How can a helix grip a protein surface made largely of loops? This site on an actinomycete 3'-5' exoribonuclease offers proline rings, aromatic side chains and exposed backbone, with charged groups nearby. A minibinder has to cover the nonpolar parts while accommodating the polar ones.

Target: MRYFYDLEFIEDGKTIEVISIGIVGEDGREFYACSTEFDPEAAGPWVRANVLPKLPPPASKSWGSRAAIRDGVYDFLTAAPGDIELWAWVAAYDHVALCQLWGPMTALPRSMPRFTRELKQLWDERGRPHLPPAPADAHDALADARHNLAKYRAIMAA

Starting binder: GQAEYNAAKALKKKLEKILAVLQKKWKKENKKYRKEKKADGVDTEDPKYMDPDLRKLKAIVDELSRLVGIPKIWIKILAIQMEMIAAAQ

Here is the predicted structure of the unmutated complex.
């Protein structure tokens, strides 16, 4: 199954701490979760202004521990038959943060891919076709994941 | 605002008190069960052999631990949001 994802995170030049994850399958299934374990006080001005206000309310079922997010992501990705294929836009930090939900690389399940495919590289190679505009709710991980699927479709149709 | 901040602090405090009581009960009952089953030669680390009542108690403790996390993080988020509003005035 081909999946498109995005993470919001705190990054300080040493570590990447997950705030939220959004995943969309080509089959139309969607996944969203946000972490109770990141430190909002570690967030810089940009994250405080653009990411934190878009997090779901406290009553949302999307809030979970890193372990609950890990298990939810695994269950979502493995629910469809076939190999897991991951795509993201400027994906290097997203891939590291996703994999670190399991800890070190040696703890990553065998069914999980060892790399994320890079949408920006595909776009460059296909001559930079017109991409759909950013959503009004940019910097929401699920909205950005939906946008990544839309980018892929636009690139492949060109 | 301040009202949601105060509510999150009150909720966190209430949930932590309940969690502490149930965690203590879980630890005590689980230790007693493992001692009894180890004498019978049962591998108490195998979830297949865990007592159903202990599994229910563990599930409640785990759910409470998750629920405490929500007001805990929202205390910090709300404090940041209030600081940003004050700085913009």
């Amino acid at each position: 199954m081909r999946y498109f994802y995005d993470l919001e995170f705190i990054e300080d030049g040493k570590t990447i701490e997950v705030i939220s994850i959004g995943i969309v399958g080509e089959d139309g299934r969607e996944f969203y979760a946000c972490s109770t374990e990141f430190d909002p006080e570690a967030a810089g001005p940009w994250v405080r202004a653009n990411v934190l206000p878009k997090l779901p309310p406290p009553a949302s079922k999307s809030w979970g521990s890193r372990a609950a997010i890990r298990d939810g992501v695994y269950d979502f990705l493995t629910a469809a038959p076939g190999d897991i294929e991951l795509w993201a836009w400027v994906a290097a930090y997203d891939h590291v943060a996703l994999c670190q939900l399991w800890g070190p690389m040696t703890a990553l399940p065998r069914s999980m891919p060892r790399f994320t495919r890079e949408l920006k590289q595909l776009w460059d190679e296909r001559g930079r076709p017109h991409l759909p505009p950013a959503p009004a709710d940019a910097h929401d991980a699920l909205a950005d994941a939906r946008h990544n699927l839309a980018k892929y479709r636009a690139i492949m149709a060109a | 605002g301040q009202a949601e901040y105060n509510a999150a602090k009150a909720l966190k405090k209430k949930l932590e008190k309940i969690l502490a009581v149930l965690q203590k009960k879980w630890k005590k009952e689980n230790k007693k069960y493992r001692k009894e089953k180890k004498a019978d030669g049962v591998d108490t680390e195998d979830p297949k052999y865990m007592d159903p009542d202990l599994r229910k108690l563990k599930a409640i403790v785990d759910e409470l631990s998750r629920l405490v996390g929500i007001p805990k993080i929202w205390i910090k988020i709300l404090a940041i949001q209030m600081e940003m509003i004050a700085a913009a005035q």

Every structure and outcome here is a computer prediction, untested by experiment. All changes are to the binder, and each mutant is built from the running best and compared with it.

## Mutant 1

Q: Binder Trp74 rests on target Pro57, Pro58 and Trp63. Does Trp74→Met cost any predicted binding?

A: No, it gains, and becomes the running best. Met74 keeps target Pro58 and Trp63, and binder Leu15 now reaches Pro58, although two polar links elsewhere disappear. A flexible side chain may settle more easily here.

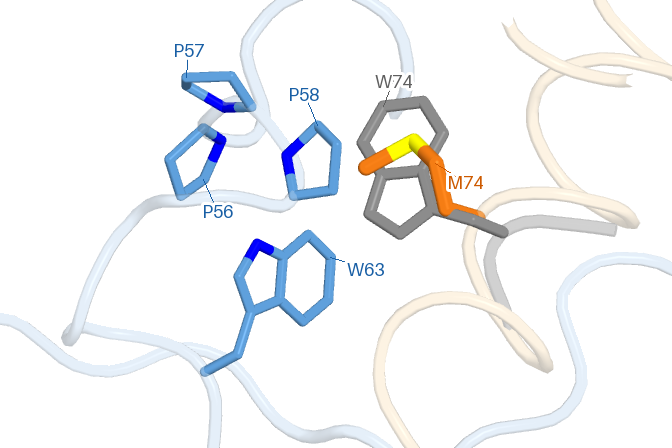
Trp74→Met beside target Pro57, Pro58 and Trp63, with the old side chain gray, the new one orange and target residues blue. Here and below, any dashes link polar atoms that lie close in one sampled model; the text counts only contacts that most of the models share.

## Mutant 2

Q: Binder Ser65 has no steady contact, while Ile70 and Met74 both touch target Pro58 and Trp63. How do Ser65→Thr, Ile70→Ala and Met74→Trp together affect predicted affinity?

A: It falls sharply. Trp74 adds target Leu55 and a hydrogen bond to the Pro56 backbone, but binder Leu15 loses Pro58 and binder Met84 loses target Arg48. No single change can be blamed.

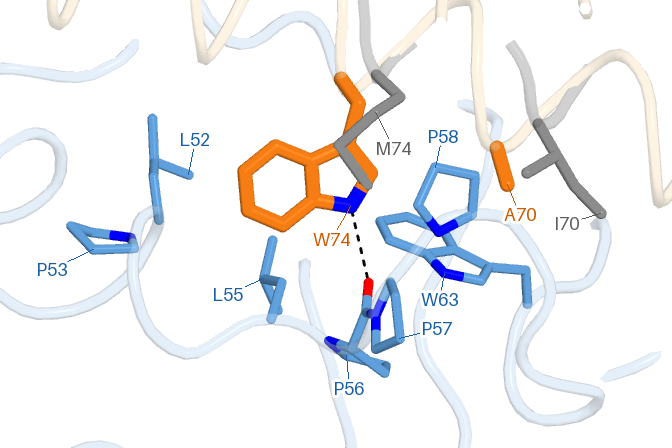
Met74→Trp and Ile70→Ala near target Leu55, Pro56, Pro58 and Trp63.

## Mutant 3

Q: Binder Gly69 grazes target Thr36. Where does Gly69→Arg land relative to the running best?

A: On par, in the prediction. Arg69 lies against Thr36 and forms a salt bridge with target Glu37, perhaps too exposed to water to add much.

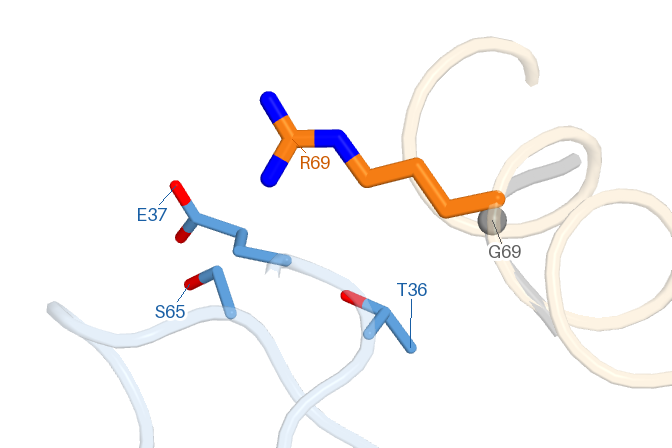
Gly69→Arg beside target Thr36 and Glu37.

## Mutant 4

Q: Binder Gln81 only brushes target Leu52 and Pro53. With Gln81→Met, is modelled binding tightened or loosened?

A: Loosened greatly, by the look of it. Met81 meets Pro53, while binder Leu15 leaves target Pro58. A nonpolar contact at this edge may draw the helix out of position.

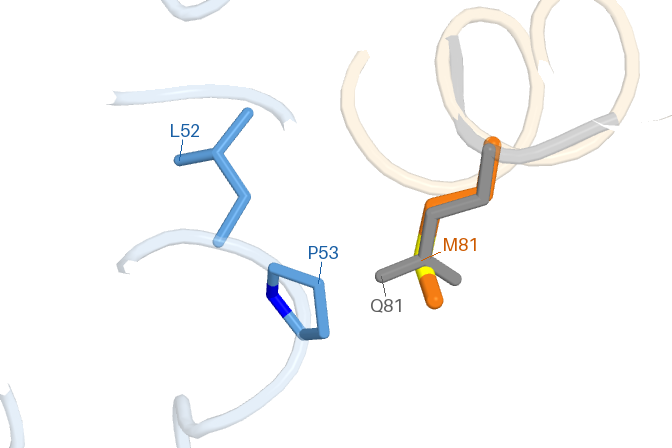
Gln81→Met beside target Leu52 and Pro53.

## Mutant 5

Q: Binder Arg34, in the first helix, makes no lasting target contact. Which way, if any, would Arg34→Gln move predicted binding?

A: It stays put. Gln34 is also clear of the target, which probably explains the indifference.

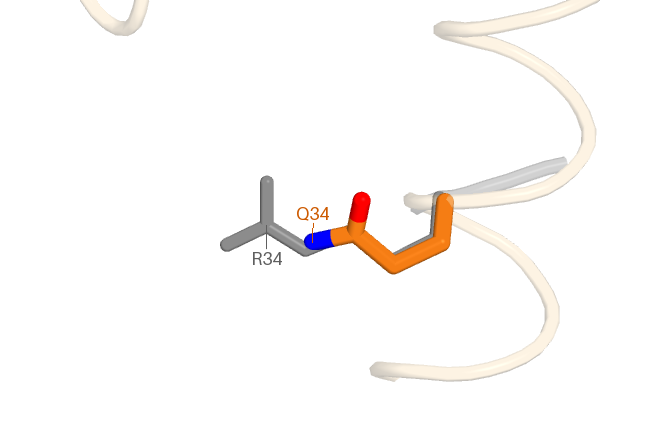
Arg34→Gln, with no target residue near enough to draw.

## Mutant 6

Q: Binder Ile70 sits against target Pro58 and Trp63. True or false: the Ile70→Val mutant and the running best are expected to bind about equally?

A: False; the mutant is predicted to bind worse. Val70 keeps both partners, but binder Leu15 loses Pro58. One carbon fewer may leave this arrangement less snug.

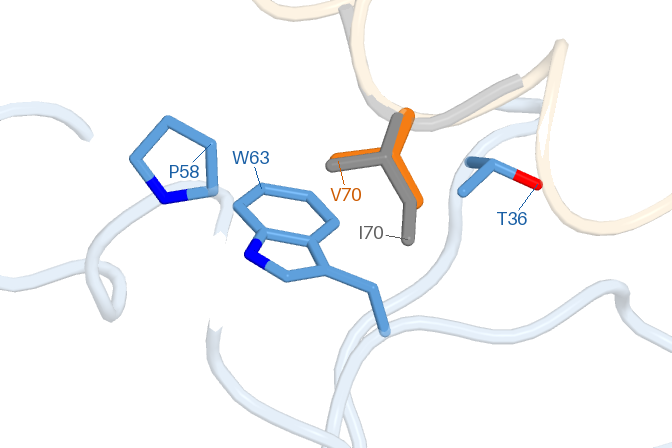
Ile70→Val near target Pro58 and Trp63.

## Mutant 7

Q: Binder Lys76 lies on target Pro40. Does Lys76→Ile cost any predicted binding?

A: Yes, a great deal, and the binder has no reliable placement. With target Asp39 and Glu41 nearby, a long, positive side chain probably suits this spot better than a branched hydrocarbon.

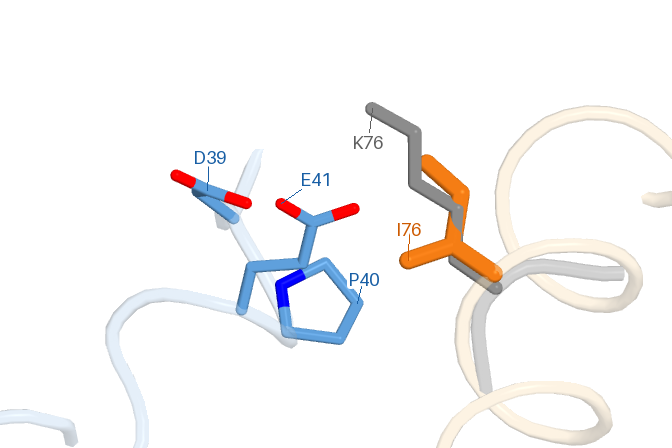
Lys76→Ile near target Asp39, Pro40 and Glu41.

## Mutant 8

Q: Binder Ile70 and Met74 share target Pro58 and Trp63, and Gln81 skims target Leu52 and Pro53. What do Ile70→Ala, Met74→Trp and Gln81→Met do to computed affinity?

A: It drops steeply. Trp74 spreads along the target loop from Leu55 to Pro58 and Met81 meets Pro53, but the binder shifts and its Leu15 loses Pro58. Met81 is a suspect, having fared badly alone.

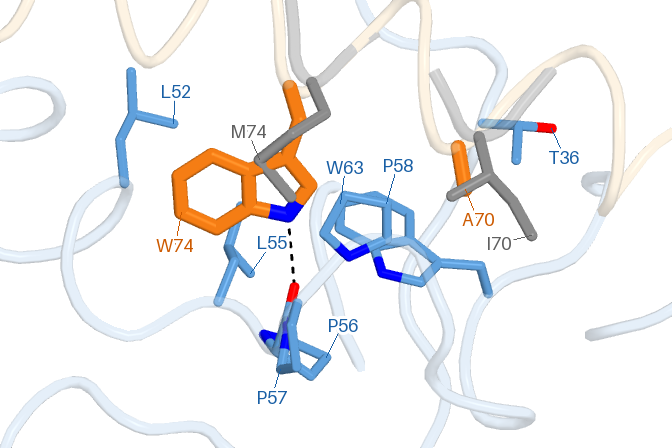
Met74→Trp and Ile70→Ala by target Leu55, Pro56, Pro57, Pro58 and Trp63.

## Mutant 9

Q: Binder Gln81 hardly reaches target Leu52 and Pro53. Where does Gln81→Phe land against the running best?

A: Far below it, as modelled. Phe81 presses on both, and binder Leu15 again leaves target Pro58. As with methionine, nonpolar packing here seems to compete with the fit elsewhere.

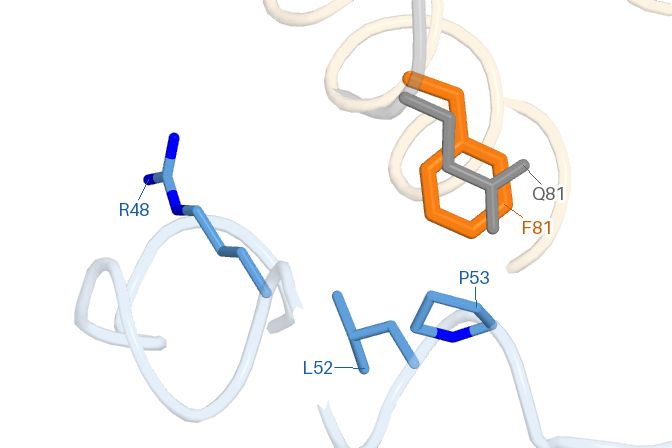
Gln81→Phe beside target Leu52 and Pro53.

## Mutant 10

Q: Binder Ile70 touches target Pro58 and Trp63. Does Ile70→Met tighten or loosen predicted binding?

A: It appears to loosen it severely, leaving no dependable pose. Methionine is nonpolar too, so shape may matter as much as greasiness.

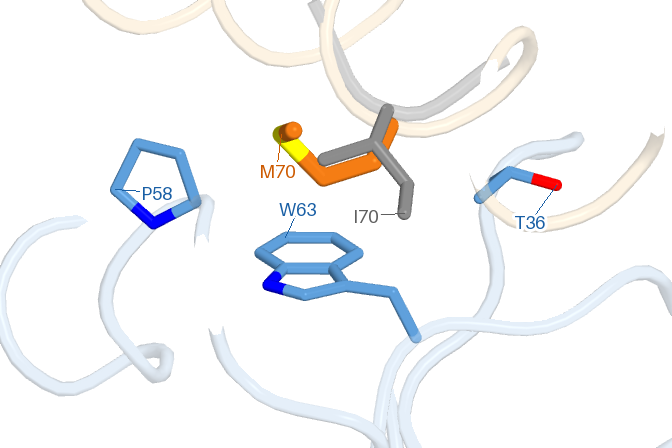
Ile70→Met near target Thr36, Pro58 and Trp63.

## Mutant 11

Q: Starting again from binder Ile70 on target Pro58 and Trp63, which way would Ile70→Ser move expected binding?

A: Far downward, with no convincing bound arrangement. A small hydroxyl-bearing side chain is probably a poor partner for these two rings.

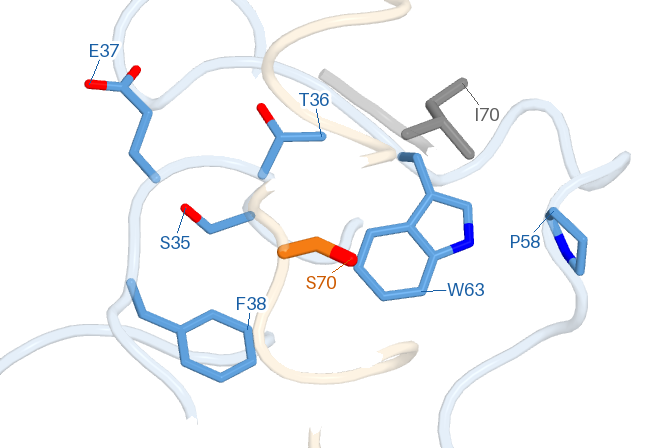
Ile70→Ser, overlaid on the earlier design's pose, near target Phe38, Pro58 and Trp63.

## Mutant 12

Q: Binder Gln81 sits at the fringe of target Leu52 and Pro53. True or false: Gln81→Arg leaves predicted binding about equal?

A: True. Arg81 makes no steady contact. Unlike methionine and phenylalanine, it presumably stays in water and leaves the interface undisturbed.

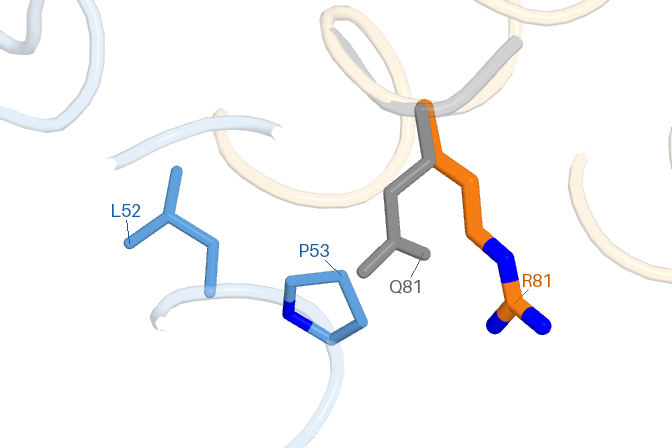
Gln81→Arg near target Leu52 and Pro53.

## Mutant 13

Q: Binder Ile70 and Met74 contact target Pro58 and Trp63, while Pro71 has no steady partner. Do Ile70→Ala, Pro71→Ile and Met74→Trp cost any predicted binding?

A: No, the gain is large, and this becomes the running best. Ala70 keeps both partners and Ile71 joins it on Pro58. Trp74 covers target Pro53, Leu55, Pro56, Pro58 and Trp63, and hydrogen-bonds to the Pro56 backbone.

Alanine may make room for the indole while isoleucine restores packing, and removing proline may steady the helix. Ala70 and Trp74 fare badly in mutants 2 and 8, which points to Ile71, but those carry other changes, so the credit stays with the combination.

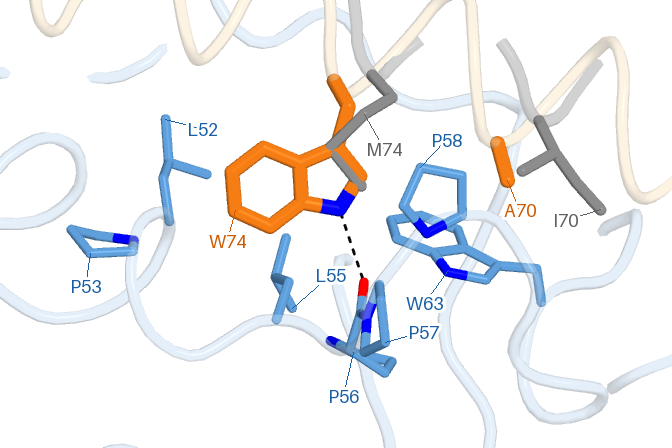
Met74→Trp and Ile70→Ala against target Pro53, Leu55, Pro56, Pro58 and Trp63.

## Mutant 14

Q: Binder Glu4 and Ala79 lack steady contacts, and Gly69 just reaches target Thr36. How do Glu4→Gln, Gly69→Arg and Ala79→Ser affect modelled affinity?

A: Not discernibly. Arg69 leans on Thr36, and the other two stay off the target. Binder Leu15 loses target Pro58 without evident penalty, so that contact alone may not explain the earlier declines.

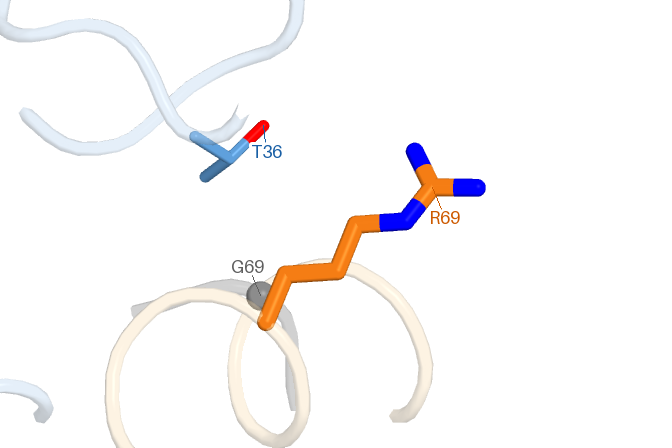
Gly69→Arg beside target Thr36.

## Mutant 15

Q: Binder Ile77 bridges target Pro40 and Leu52. Where does Ile77→Tyr land relative to the running best?

A: Level with it, by prediction. Tyr77 keeps Leu52 and trades Pro40 for target Pro53 and Leu55, while binder Ile71 loses target Pro58. Gains and losses seem to cancel.

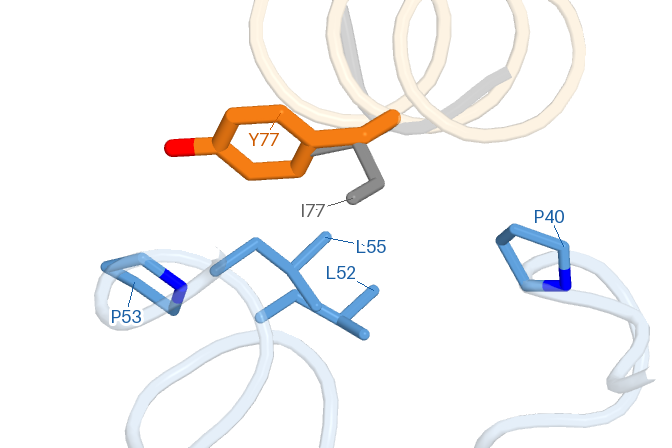
Ile77→Tyr among target Pro40, Leu52, Pro53 and Leu55.

## Mutant 16

Q: Binder Met84 rests on target Arg48 and Ala49. With Met84→Ile, is computed binding tighter or looser?

A: Seemingly neither. Ile84 keeps only Arg48, suggesting that the Ala49 contact contributes little.

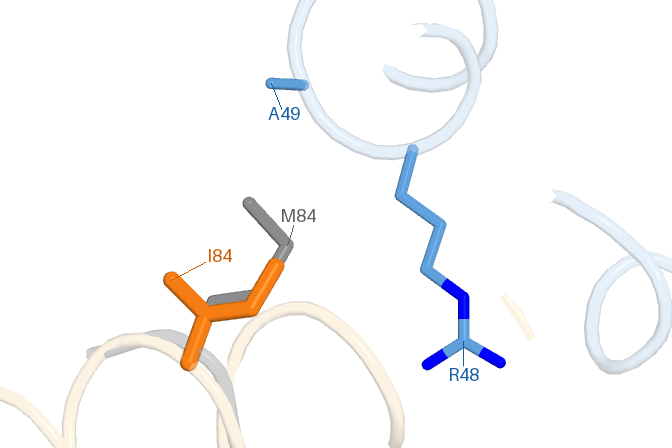
Met84→Ile beside target Arg48 and Ala49.

## Mutant 17

Q: Binder Ala70 nestles against target Pro58 and Trp63. Which way would Ala70→Arg move predicted binding?

A: Steeply downward. Arg70 hydrogen-bonds to the backbone of target Pro58 and Ser60 and still touches Trp63, but binder Arg66 loses target Lys61 and Trp63. The new bonds probably cannot repay placing a bulky, charged group in a tight nonpolar spot.

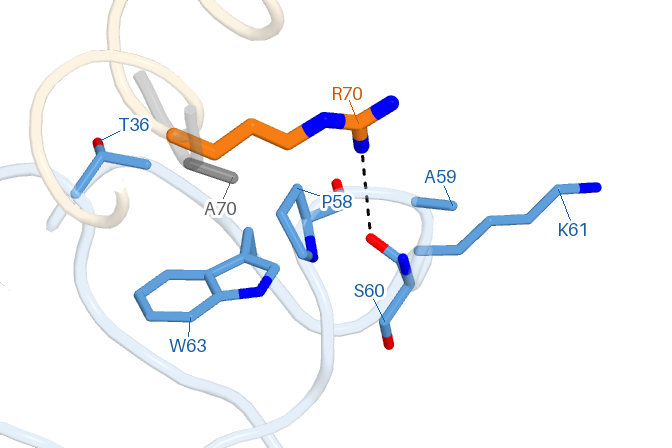
Ala70→Arg near target Pro58, Ser60, Lys61 and Trp63.

## Mutant 18

Q: Binder Ala70 touches target Pro58 and Trp63, while Gln81 and Glu83 graze target Pro53 and Arg48, respectively. True or false: Ala70→Arg, Gln81→Phe and Glu83→Trp together leave expected binding about equal?

A: False; it is predicted to be much worse, with no trustworthy pose. Arg70 and Phe81 have each fared badly alone, and the part played by Trp83 is unknown.

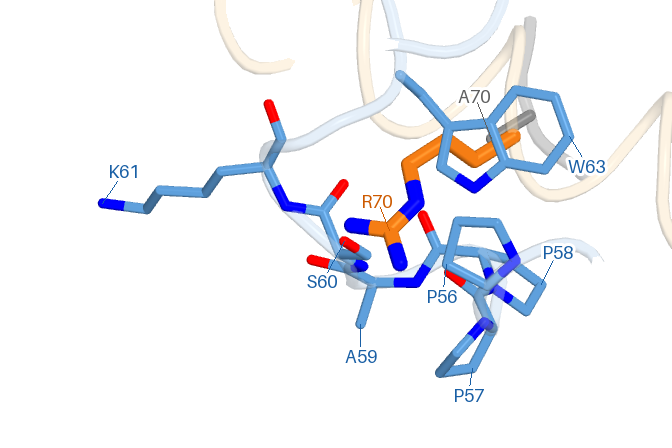
Ala70→Arg, overlaid on the earlier design's pose, near target Pro58, Ser60 and Trp63.

## What the target wants

The overall best is mutant 13, predicted to bind far better than the start, with a confidently modelled interface. Because Trp74 returns, its net changes are just Ile70→Ala and Pro71→Ile.

Final binder: GQAEYNAAKALKKKLEKILAVLQKKWKKENKKYRKEKKADGVDTEDPKYMDPDLRKLKAIVDELSRLVGAIKIWIKILAIQMEMIAAAQ

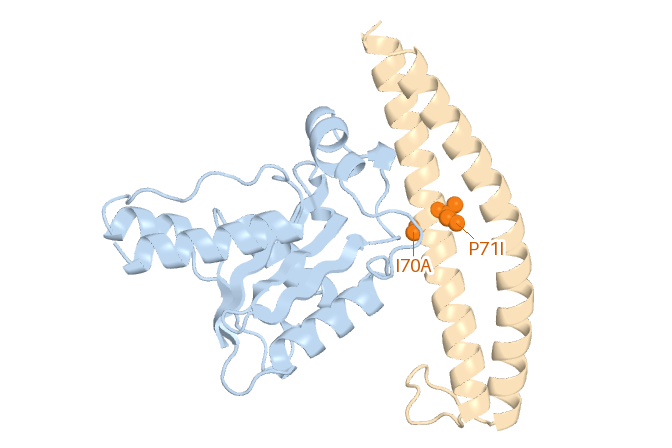
The whole final complex, with the target pale blue, the binder pale orange and side chains that differ from the start as orange spheres.

The predictions favor a mostly nonpolar face on the binder's second helix. At its heart, small Ala70, branched Ile71 and aromatic Trp74 work as a set around target Pro58, with Trp74 also bonding to the loop backbone. Binder Ile73, never varied, covers target Thr36, Phe38, Pro40 and Trp63, while Ile80, also unvaried, covers target Pro40, Glu41 and Arg48. Binder position 76 favors lysine, which pairs with target Asp39. Position 77 accepts isoleucine or tyrosine, and position 84 methionine or isoleucine.

The predictions argue against serine, methionine or arginine at binder position 70, and against shrinking Ile70 without the accompanying changes. They also disfavor isoleucine at 76 and large nonpolar groups at 81, where polar glutamine or arginine is tolerated. Extra contacts at the rim bring no predicted gain in these mutants; the fit around the target's proline-rich loop appears to matter more.